Designing a minibinder against a DUF3846 domain-containing protein

The target is a DUF3846 domain-containing protein from Amycolatopsis.

Target sequence: MTDLQALVVTPDGEIEEKYLPASTMDFLDALHATINCDTAEAVRLGPDGRRATMWVDVDARLPMANDYATALVFAFNGDVHQRYYGTAVFLGAPDRAGDDTSLPDEAAIFLRHVMFRIKRGNLSVRNFREGDF

Starting binder sequence: SKFPIEGLNEEVVKEIAKRFDLGVEIEQEGDLVYIDLFDPKDPEKTWIVSFAYRASDEEKRILFILGNKDGEMFELNSKDEVIEFLENR

The two are predicted to dock like this:
């Protein structure tokens, strides 16, 4: 398959399934358009950074803090040391060749479960603002 | 985690909830159904354990379990881990 399956999490907590081109040039263009950024950074998630990868705007632009993405980093990693901003795109970990991969089903289900808990429980987005770290 | 967890479905979760005097709330979002356990005496009804199964699974077999301890989430992987988590809260 030439497309990569991603989950997109917006600052208002919307989750969207998206398919991104696997070719490097087309991938970066689609990723930047999805985030609406000039440059994205990769945040490695899970044990040894191998469960998933989150892509976000490296410039951390305001006003759109994404406390859902911040909470997801905490859920995947057990800690978090910064606040993330803008739309976040979740993909799999890179393969051995360093190529991007689709988000595995297990990580997608974990992500969706965590999002459901945030929206309904004490993992509210307010708990991950500056005073909670 | 894409495989059902041995010995856990919605009916068994409800039996566990009854054993521990916990409230149960069930809600579907998309193709997943979530079962939350909470202390009914807690006015905030903060979830303690949350289970997920696929809505299409007629046997309602549990795929994922999250435990909540003071806002920190733990993946639980068996019925015994759920019981231990509930006993130690």
């Amino acid at each position: 398959m030439t497309d990569l399956q991603a989950l997109v999490v917006t600052p208002d907590g919307e989750i969207e399934e998206k398919y991104l081109p696997a070719s490097t040039m087309d991938f970066l263009d689609a990723l930047h358009a999805t985030i609406n950024c000039d440059t994205a950074e990769a945040v490695r998630l899970g044990p040894d950074g191998r469960r998933a990868t989150m892509w976000v705007d490296v410039d951390a632009r305001l006003p759109m803090a994404n406390d859902y993405a911040t909470a997801l980093v905490f859920a995947f990693n057990g800690d978090v040391h910064q606040r993330y901003y803008g739309t976040a795109v979740f993909l799999g970990a890179p393969d051995r060749a360093g190529d991007d991969t689709s988000l595995p089903d297990e990580a997608a289900i974990f992500l969706r479960h965590v999002m459901f808990r945030i929206k309904r429980g004490n993992l509210s987005v307010r708990n991950f603002r500056e005073g909670d770290f | 985690s894409k495989f059902p967890i041995e010995g856990l479905n919605e009916e068994v979760v409800k039996e566990i909830a009854k054993r521990f005097d916990l409230g149960v709330e069930i809600e579907q979002e998309g193709d997943l159904v979530y079962i939350d356990l909470f202390d009914p005496k807690d006015p905030e009804k903060t979830w303690i354990v949350s289970f997920a199964y696929r809505a299409s699974d007629e046997e309602k077999r549990i795929l994922f379990i999250l435990g909540n301890k003071d806002g920190e989430m733990f993946e639980l992987n068996s019925k015994d881990e759920v019981i231990e988590f509930l006993e130690n809260r």

Nothing here comes from measurement: every structure and every effect on binding is a prediction.

Would you expect Phe64→Leu to loosen the starting binder's hold on the target? No, it is predicted to tighten it greatly. The starting design has no reliably modelled position on the target, whereas Leu64, on the binder's fourth strand, rests against Ile109, Phe110 and His113 of a target helix. The phenylalanine ring may be too bulky to let that strand settle. This mutant becomes the baseline.

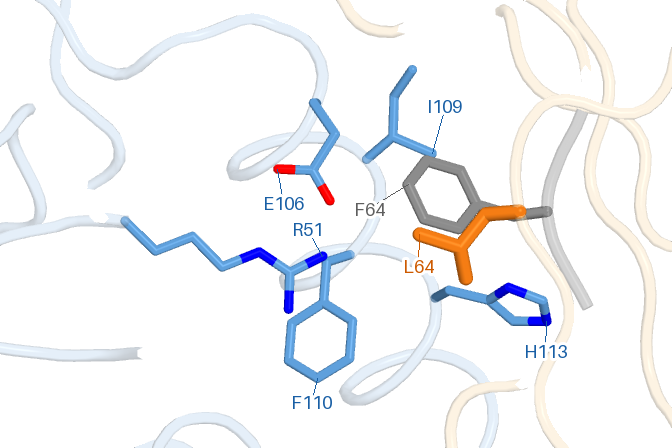
Phe64→Leu near the target's Ile109, Phe110 and His113, with the old side chain in gray, the new one in orange and target residues in blue. Dashes in these pictures mark polar contacts in a single prediction; the text follows the consensus of the predictions, so the two can differ.

What happens to binding if we go with Ala52→Val? It is predicted to improve. On the third strand, both side chains touch the target's His113. Valine may fill the space more fully, and its branched shape generally suits a strand. The change is carried forward.

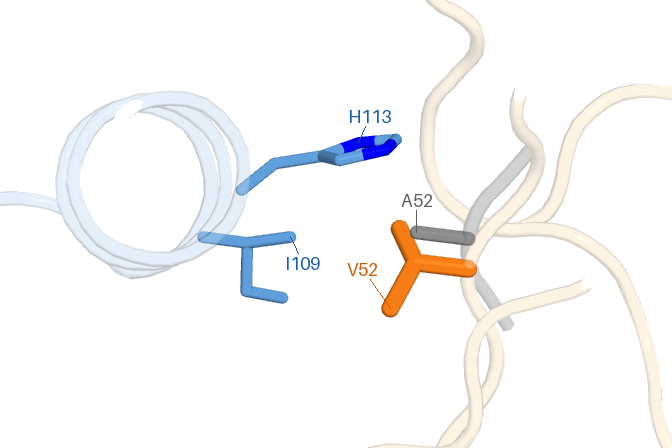
Ala52→Val beside the target's Ile109 and His113.

Would swapping the baseline for the Tyr34→Glu + Leu66→Asn mutant improve our hit? No, it is a large predicted setback. On the second strand, Glu34 keeps tyrosine's contacts with the target's His113 and Phe116, adding a hydrogen bond to His113 and salt bridges to Arg117 and Arg120. On the fourth, Asn66 also hydrogen-bonds to His113 but gives up leucine's packing on the target's Phe110. The binder's Met73 loses the target's Ala75 too. The new polar bonds probably cannot repay the lost nonpolar surface, though neither change can be blamed alone.

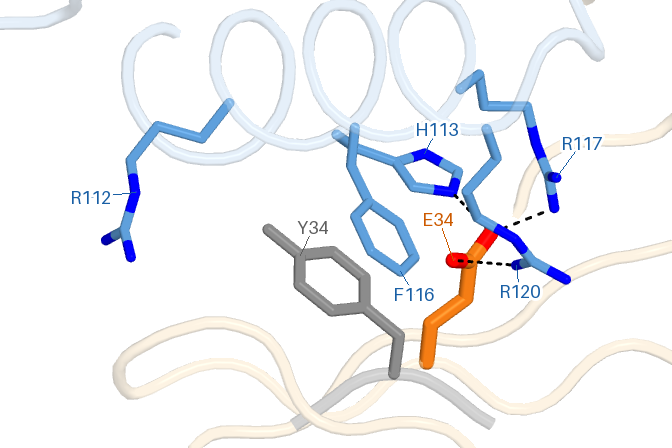
Tyr34→Glu among the target's His113, Phe116, Arg117 and Arg120.

Would you expect Glu27→Asp to weaken the binder's grip? No, the modelled grip is about the same. The shorter acid on the first strand no longer lies against the target's Phe116, but it keeps the salt bridge to Arg120, which the binder's Glu25 now joins. Charge may matter more than length here. We keep Glu27.

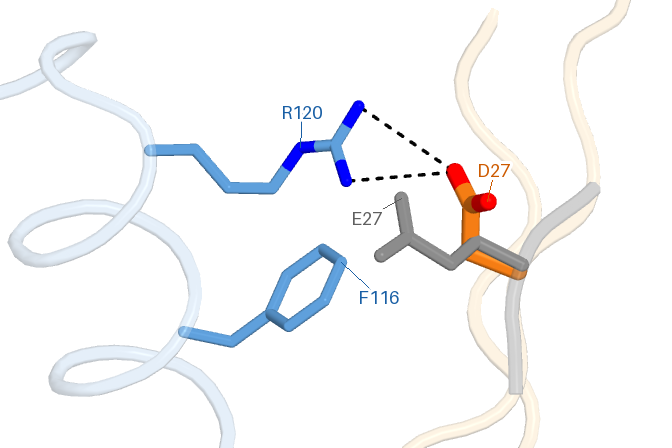
Glu27→Asp near the target's Phe116 and Arg120.

What does Leu64→Ile do to binding? Very little, according to the prediction. Isoleucine is as large and as nonpolar as leucine, and it meets the same target residues, Ile109, Phe110 and His113. The binder's Leu66 picks up the target's Val114 without evident benefit, and the baseline stands.

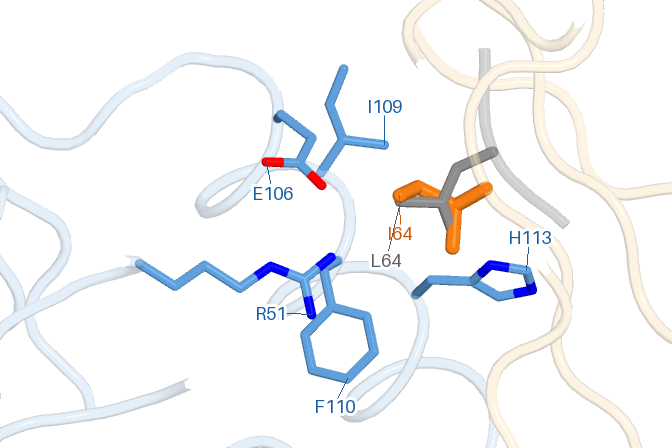
Leu64→Ile beside the target's Ile109, Phe110 and His113.

Would the Gly30→Glu + Phe51→Leu mutant be an advance on the baseline? Yes, it is a predicted improvement. Gly30, in a loop, has no lasting contact with the target, while Glu30 forms a salt bridge to its Arg112. Position 51, on the binder's third strand, only grazes the target's His113 with either side chain, and the binder's Glu29 eases off the target's Phe116. The salt bridge is the visible gain, but the credit could belong to either change. Both enter the baseline.

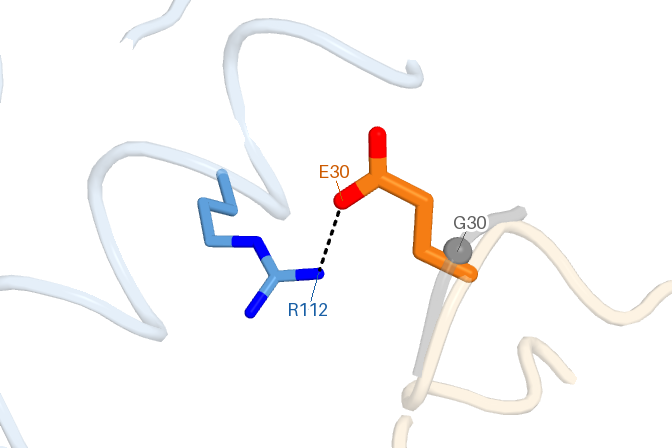
Gly30→Glu with the target's Arg112.

Would you expect Leu63→His to loosen the hold? Yes, it loosens in the model. Leu63, on the fourth strand, only brushes the target's Ile109, and histidine presses on it more fully, so contact alone does not explain the loss. A ring may fit poorly at this spot in the binder. Leucine stays.

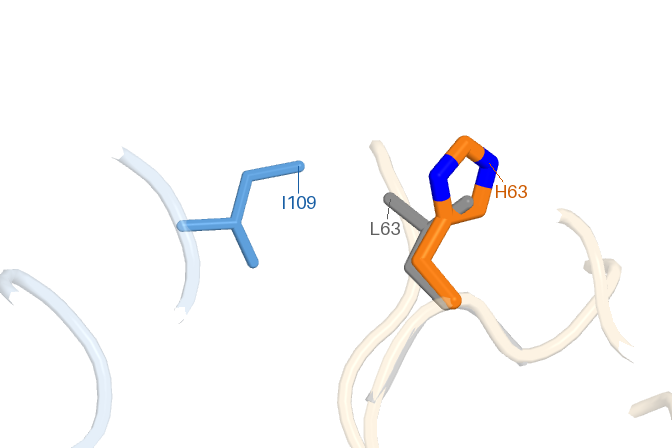
Leu63→His next to the target's Ile109.

What happens if we go with Leu51→Val in the binder? Nothing really; predicted binding is roughly unchanged. Both side chains make only glancing contact with the target's His113, so the position seems to accept either modest nonpolar residue. The baseline keeps Leu51.

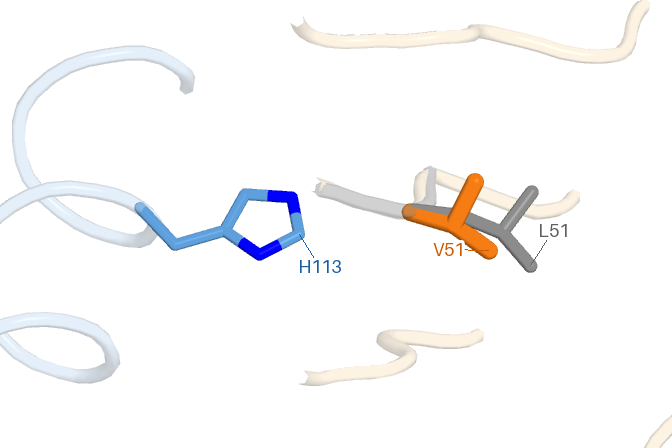
The binder's Leu51→Val near the target's His113.

Would trading the baseline for the Glu75→Arg mutant help? No, the prediction is a setback. Glu75, on the fifth strand, pairs with the target's Arg51 and packs against Phe110, though it sits near the like-charged Glu106. Arginine reverses this, pairing with Glu106, facing the positive Arg51 and leaving Phe110. Although the binder's Leu64 gains contact with the target's His113, the original arrangement appears to be worth more, and we retain it.

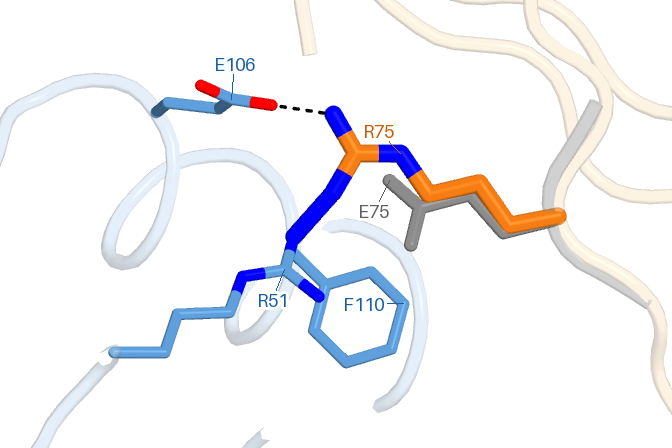
Glu75→Arg among the target's Arg51, Glu106 and Phe110.

Would you expect Leu51→Arg in the binder to weaken its hold? Yes, the predicted hold is much weaker. Arginine, like leucine, hardly reaches the target's His113. Elsewhere, the binder's Asp31 loses its salt bridge to the target's Arg112, while Leu63 and Leu64 gain packing on the target's Ile109 and His113, respectively. These shifts hardly account for so large a loss; perhaps a long, charged side chain upsets the binder's own packing. The change is dropped.

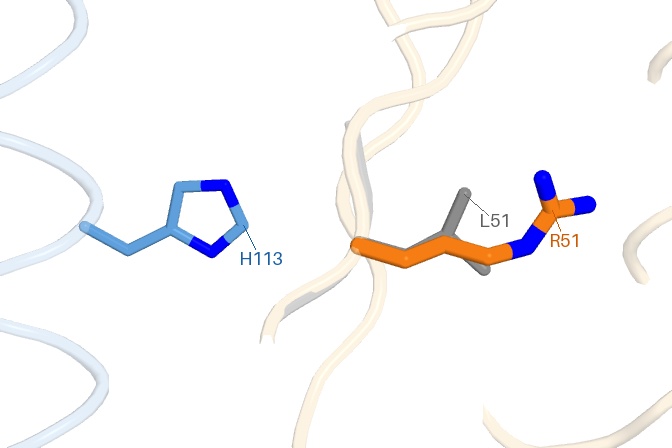
The binder's Leu51→Arg near the target's His113.

How does binding respond to Leu63→Phe? It is predicted to get much weaker. Like histidine, phenylalanine leans on the target's Ile109 more than leucine does, and this time the binder's Phe3 loses its own contact with Ile109. Extra packing by the binder's Glu29 and Leu64, on the target's Phe116 and His113, does not compensate. A ring at position 63 again seems hard to accommodate, so Leu63 remains.

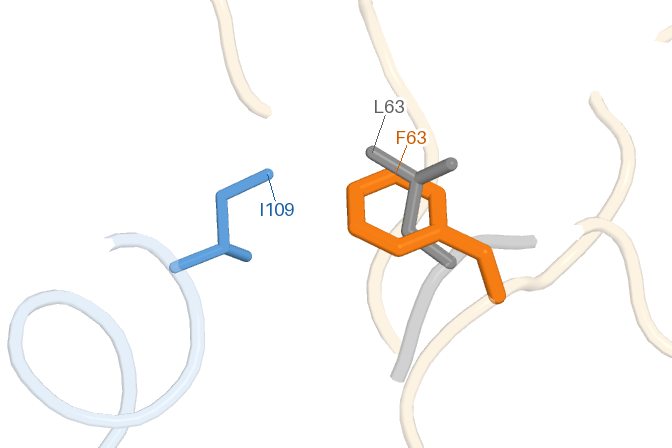
Leu63→Phe next to the target's Ile109.

Would swapping the baseline for the Glu29→Asp mutant improve our hit? No, it is computed to be a lateral change. Glu29, on the first strand, skims the target's Arg112 and Phe116, while aspartate settles against Phe116. The charge is preserved, and the small shift in contact seems unimportant. We stay with Glu29.

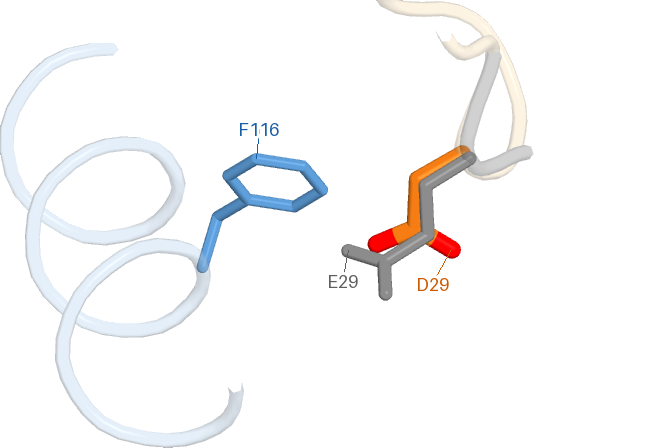
Glu29→Asp beside the target's Phe116.

Would you expect Asp31→Glu + Tyr34→Leu to loosen the binder's grip? Yes, the modelled grip loosens greatly. The longer acid at loop position 31 loses the salt bridge to the target's Arg112, as does its neighbor Glu30. Leu34 still touches the target's His113 and Phe116, and the binder's Glu29 gains packing on Phe116. Leucine may be a poor substitute for tyrosine's broad ring against these flat side chains, but the pair does not separate that from the effects in the loop. Neither change is kept.

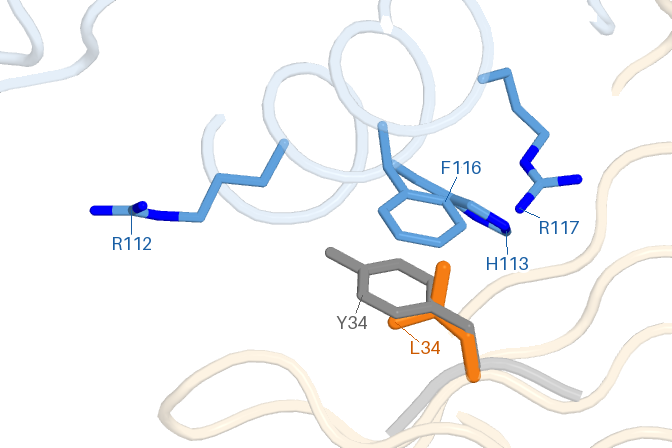
Tyr34→Leu near the target's His113 and Phe116.

What happens to binding with Asp36→Tyr + Val52→Thr? Predicted binding gets weaker. On the second strand, Asp36's salt bridge to the target's Arg117 gives way to simple packing. Thr52 touches the target's His113 as valine does, but brings a hydroxyl in place of a methyl group. The binder's Asp31 also parts from the target's Arg112, while its Glu29 and Ser50 gain packing on Phe116 and His113. Either the lost charge or the added polarity could be responsible, and the baseline stands.

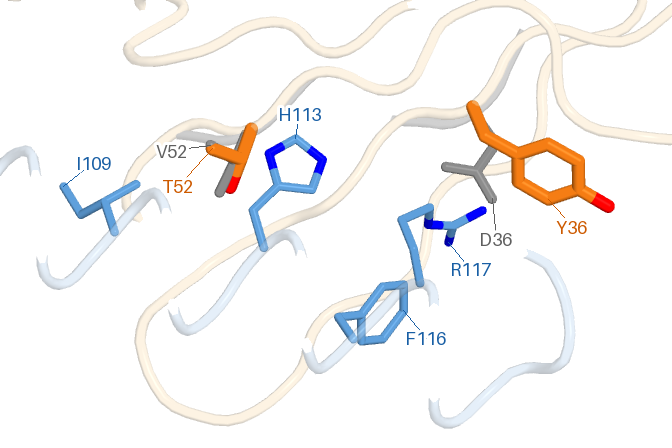
Val52→Thr + Asp36→Tyr with the target's His113 and Arg117.

Would the Trp47→Tyr mutant serve us better than the baseline? No, it is predicted to do about as well. Either ring at this loop position lies against the target's Arg117 and Asn122, so the smaller seems sufficient. Elsewhere in the binder, Lys2 pairs with the target's Glu106 but nears its positive Arg51, Ser50 meets Arg117, and Asp31 lets go of Arg112, with no net effect. Trp47 stays.

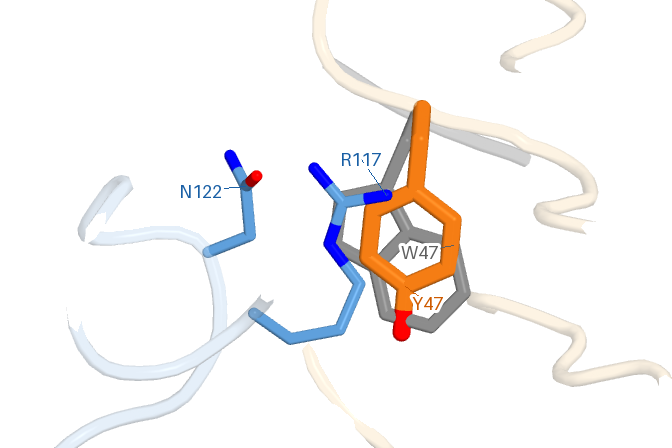
Trp47→Tyr beside the target's Arg117 and Asn122.

Would you expect Leu32→Ile + Leu64→Tyr to loosen the hold? Yes, the predicted loss is large. Leu32, on the second strand, packs against the target's Ile109 and Arg112, whereas isoleucine just grazes Ile109. Tyr64 keeps leucine's contacts with the target's Ile109 and Phe110 and adds hydrogen bonds to its Arg51 and Glu106. The binder's Ser50 gains the target's Arg117, and its Asp31 loses Arg112. A ring at 64 recalls the starting phenylalanine and may be too bulky, though the thinner packing at 32 could matter as much. Both changes are discarded.

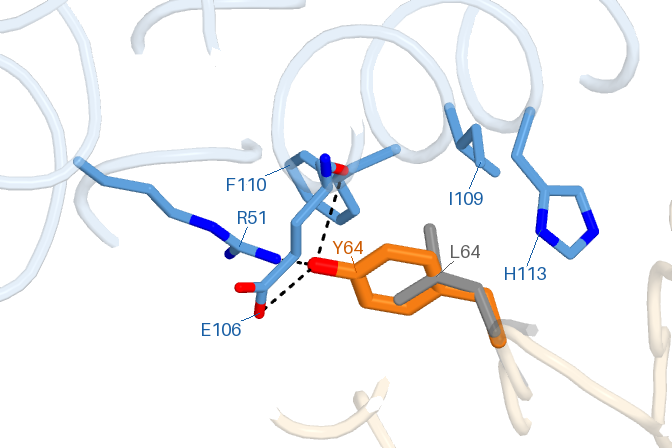
Leu64→Tyr among the target's Arg51, Glu106, Ile109 and Phe110.

What happens if we go with Leu64→Ser? Binding is predicted to improve. Serine gives up leucine's packing on the target's Ile109 and Phe110, and instead sits against His113 and hydrogen-bonds to it. The binder's Leu63 now rests on the target's Ile109, its Leu66 moves from Phe110 to Val114, and its Glu29 lies against Phe116. A small side chain may let the sheet seat more snugly while making a well-placed polar bond. This mutant becomes the baseline.

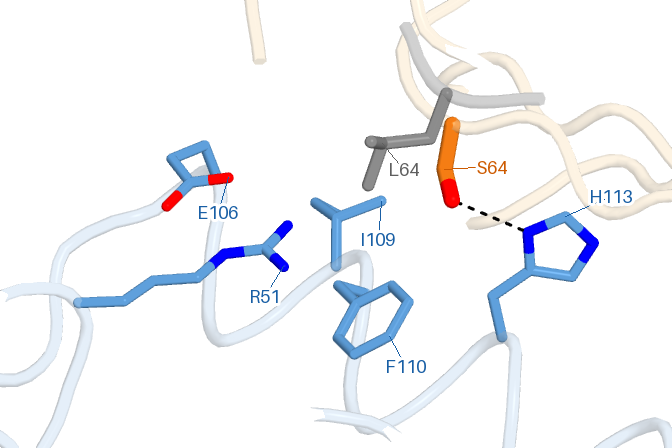
Leu64→Ser near the target's Ile109, Phe110 and His113.

Would swapping the baseline for the Glu75→Tyr mutant improve our hit? No, it is a predicted setback. Tyrosine keeps the packing on the target's Phe110 and hydrogen-bonds to Glu106, but gives up the salt bridge to Arg51. Arginine at this position also sacrifices that bridge and also does worse, which suggests it is the interaction to protect. We keep Glu75.

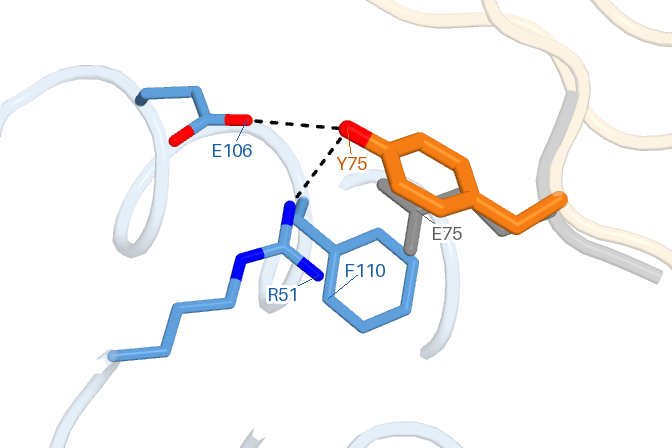
Glu75→Tyr among the target's Arg51, Glu106 and Phe110.

Would you expect Asp31→Ala to loosen the binder's hold? No, the computed hold is essentially unchanged. Alanine makes no lasting contact with the target, and both this position and the neighboring Glu30 lose their salt bridges to its Arg112. Those bridges therefore look dispensable, perhaps because water competes well for charges on a loop. That makes them a doubtful explanation for the earlier gains and losses they accompany. The baseline keeps Asp31.

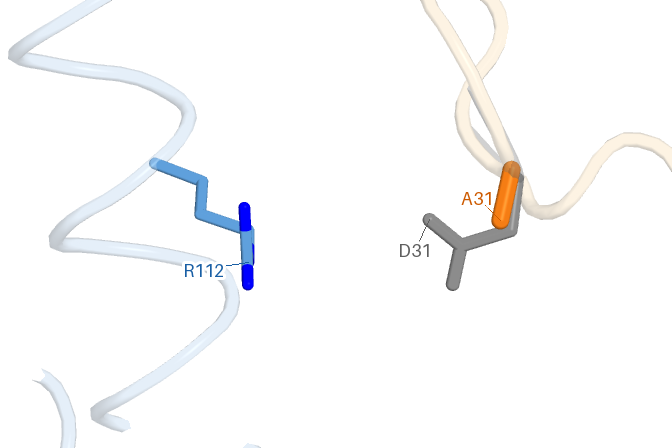
Asp31→Ala near the target's Arg112.

The best design overall carries Gly30→Glu + Phe51→Leu + Ala52→Val + Phe64→Ser. It is predicted to bind far better than the starting design, with a confidently modelled interface.

Final binder sequence: SKFPIEGLNEEVVKEIAKRFDLGVEIEQEEDLVYIDLFDPKDPEKTWIVSLVYRASDEEKRILSILGNKDGEMFELNSKDEVIEFLENR

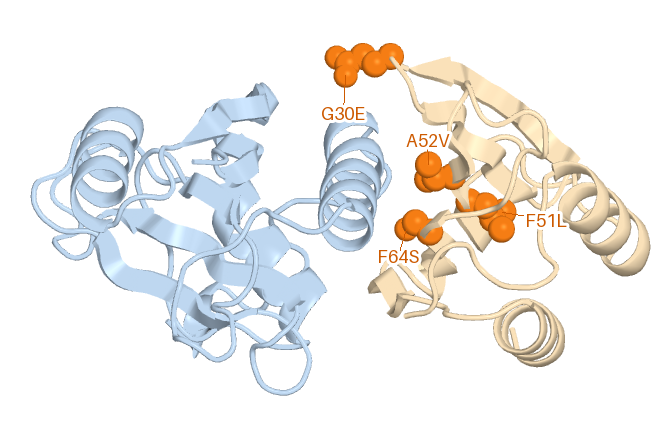
The final complex, with the target in pale blue, the binder in pale orange and the side chains that differ from the start as orange spheres.

For this target, the predictions favor a sheet laid across the helical face that runs from its Asp105 to its Arg120, with His113 at the center. Around that histidine, they favor a binder with valine at 52 and a small hydrogen-bonding serine at 64, where leucine and isoleucine are the next best tried. Binder residues Leu32, Tyr34 and Leu66 supply packing along the helix and seem worth keeping, though each is only changed as part of a pair. The binder's position 47 accepts tryptophan or tyrosine, and its position 51 leucine or valine.

Around this center, the predictions favor acids facing the target's arginines. The clearest case is the binder's Glu75 with the target's Arg51. The binder's Asp36 pairs with the target's Arg117, and either acid at binder position 27 reaches Arg120, while the loop's bridges to Arg112 appear optional. The predictions argue against rings at binder positions 63 and 64, arginine at its position 51, and giving up the acid at 75. They also warn against judging a change by its new bonds alone, since several mutants gain hydrogen bonds or salt bridges and are still expected to bind more weakly.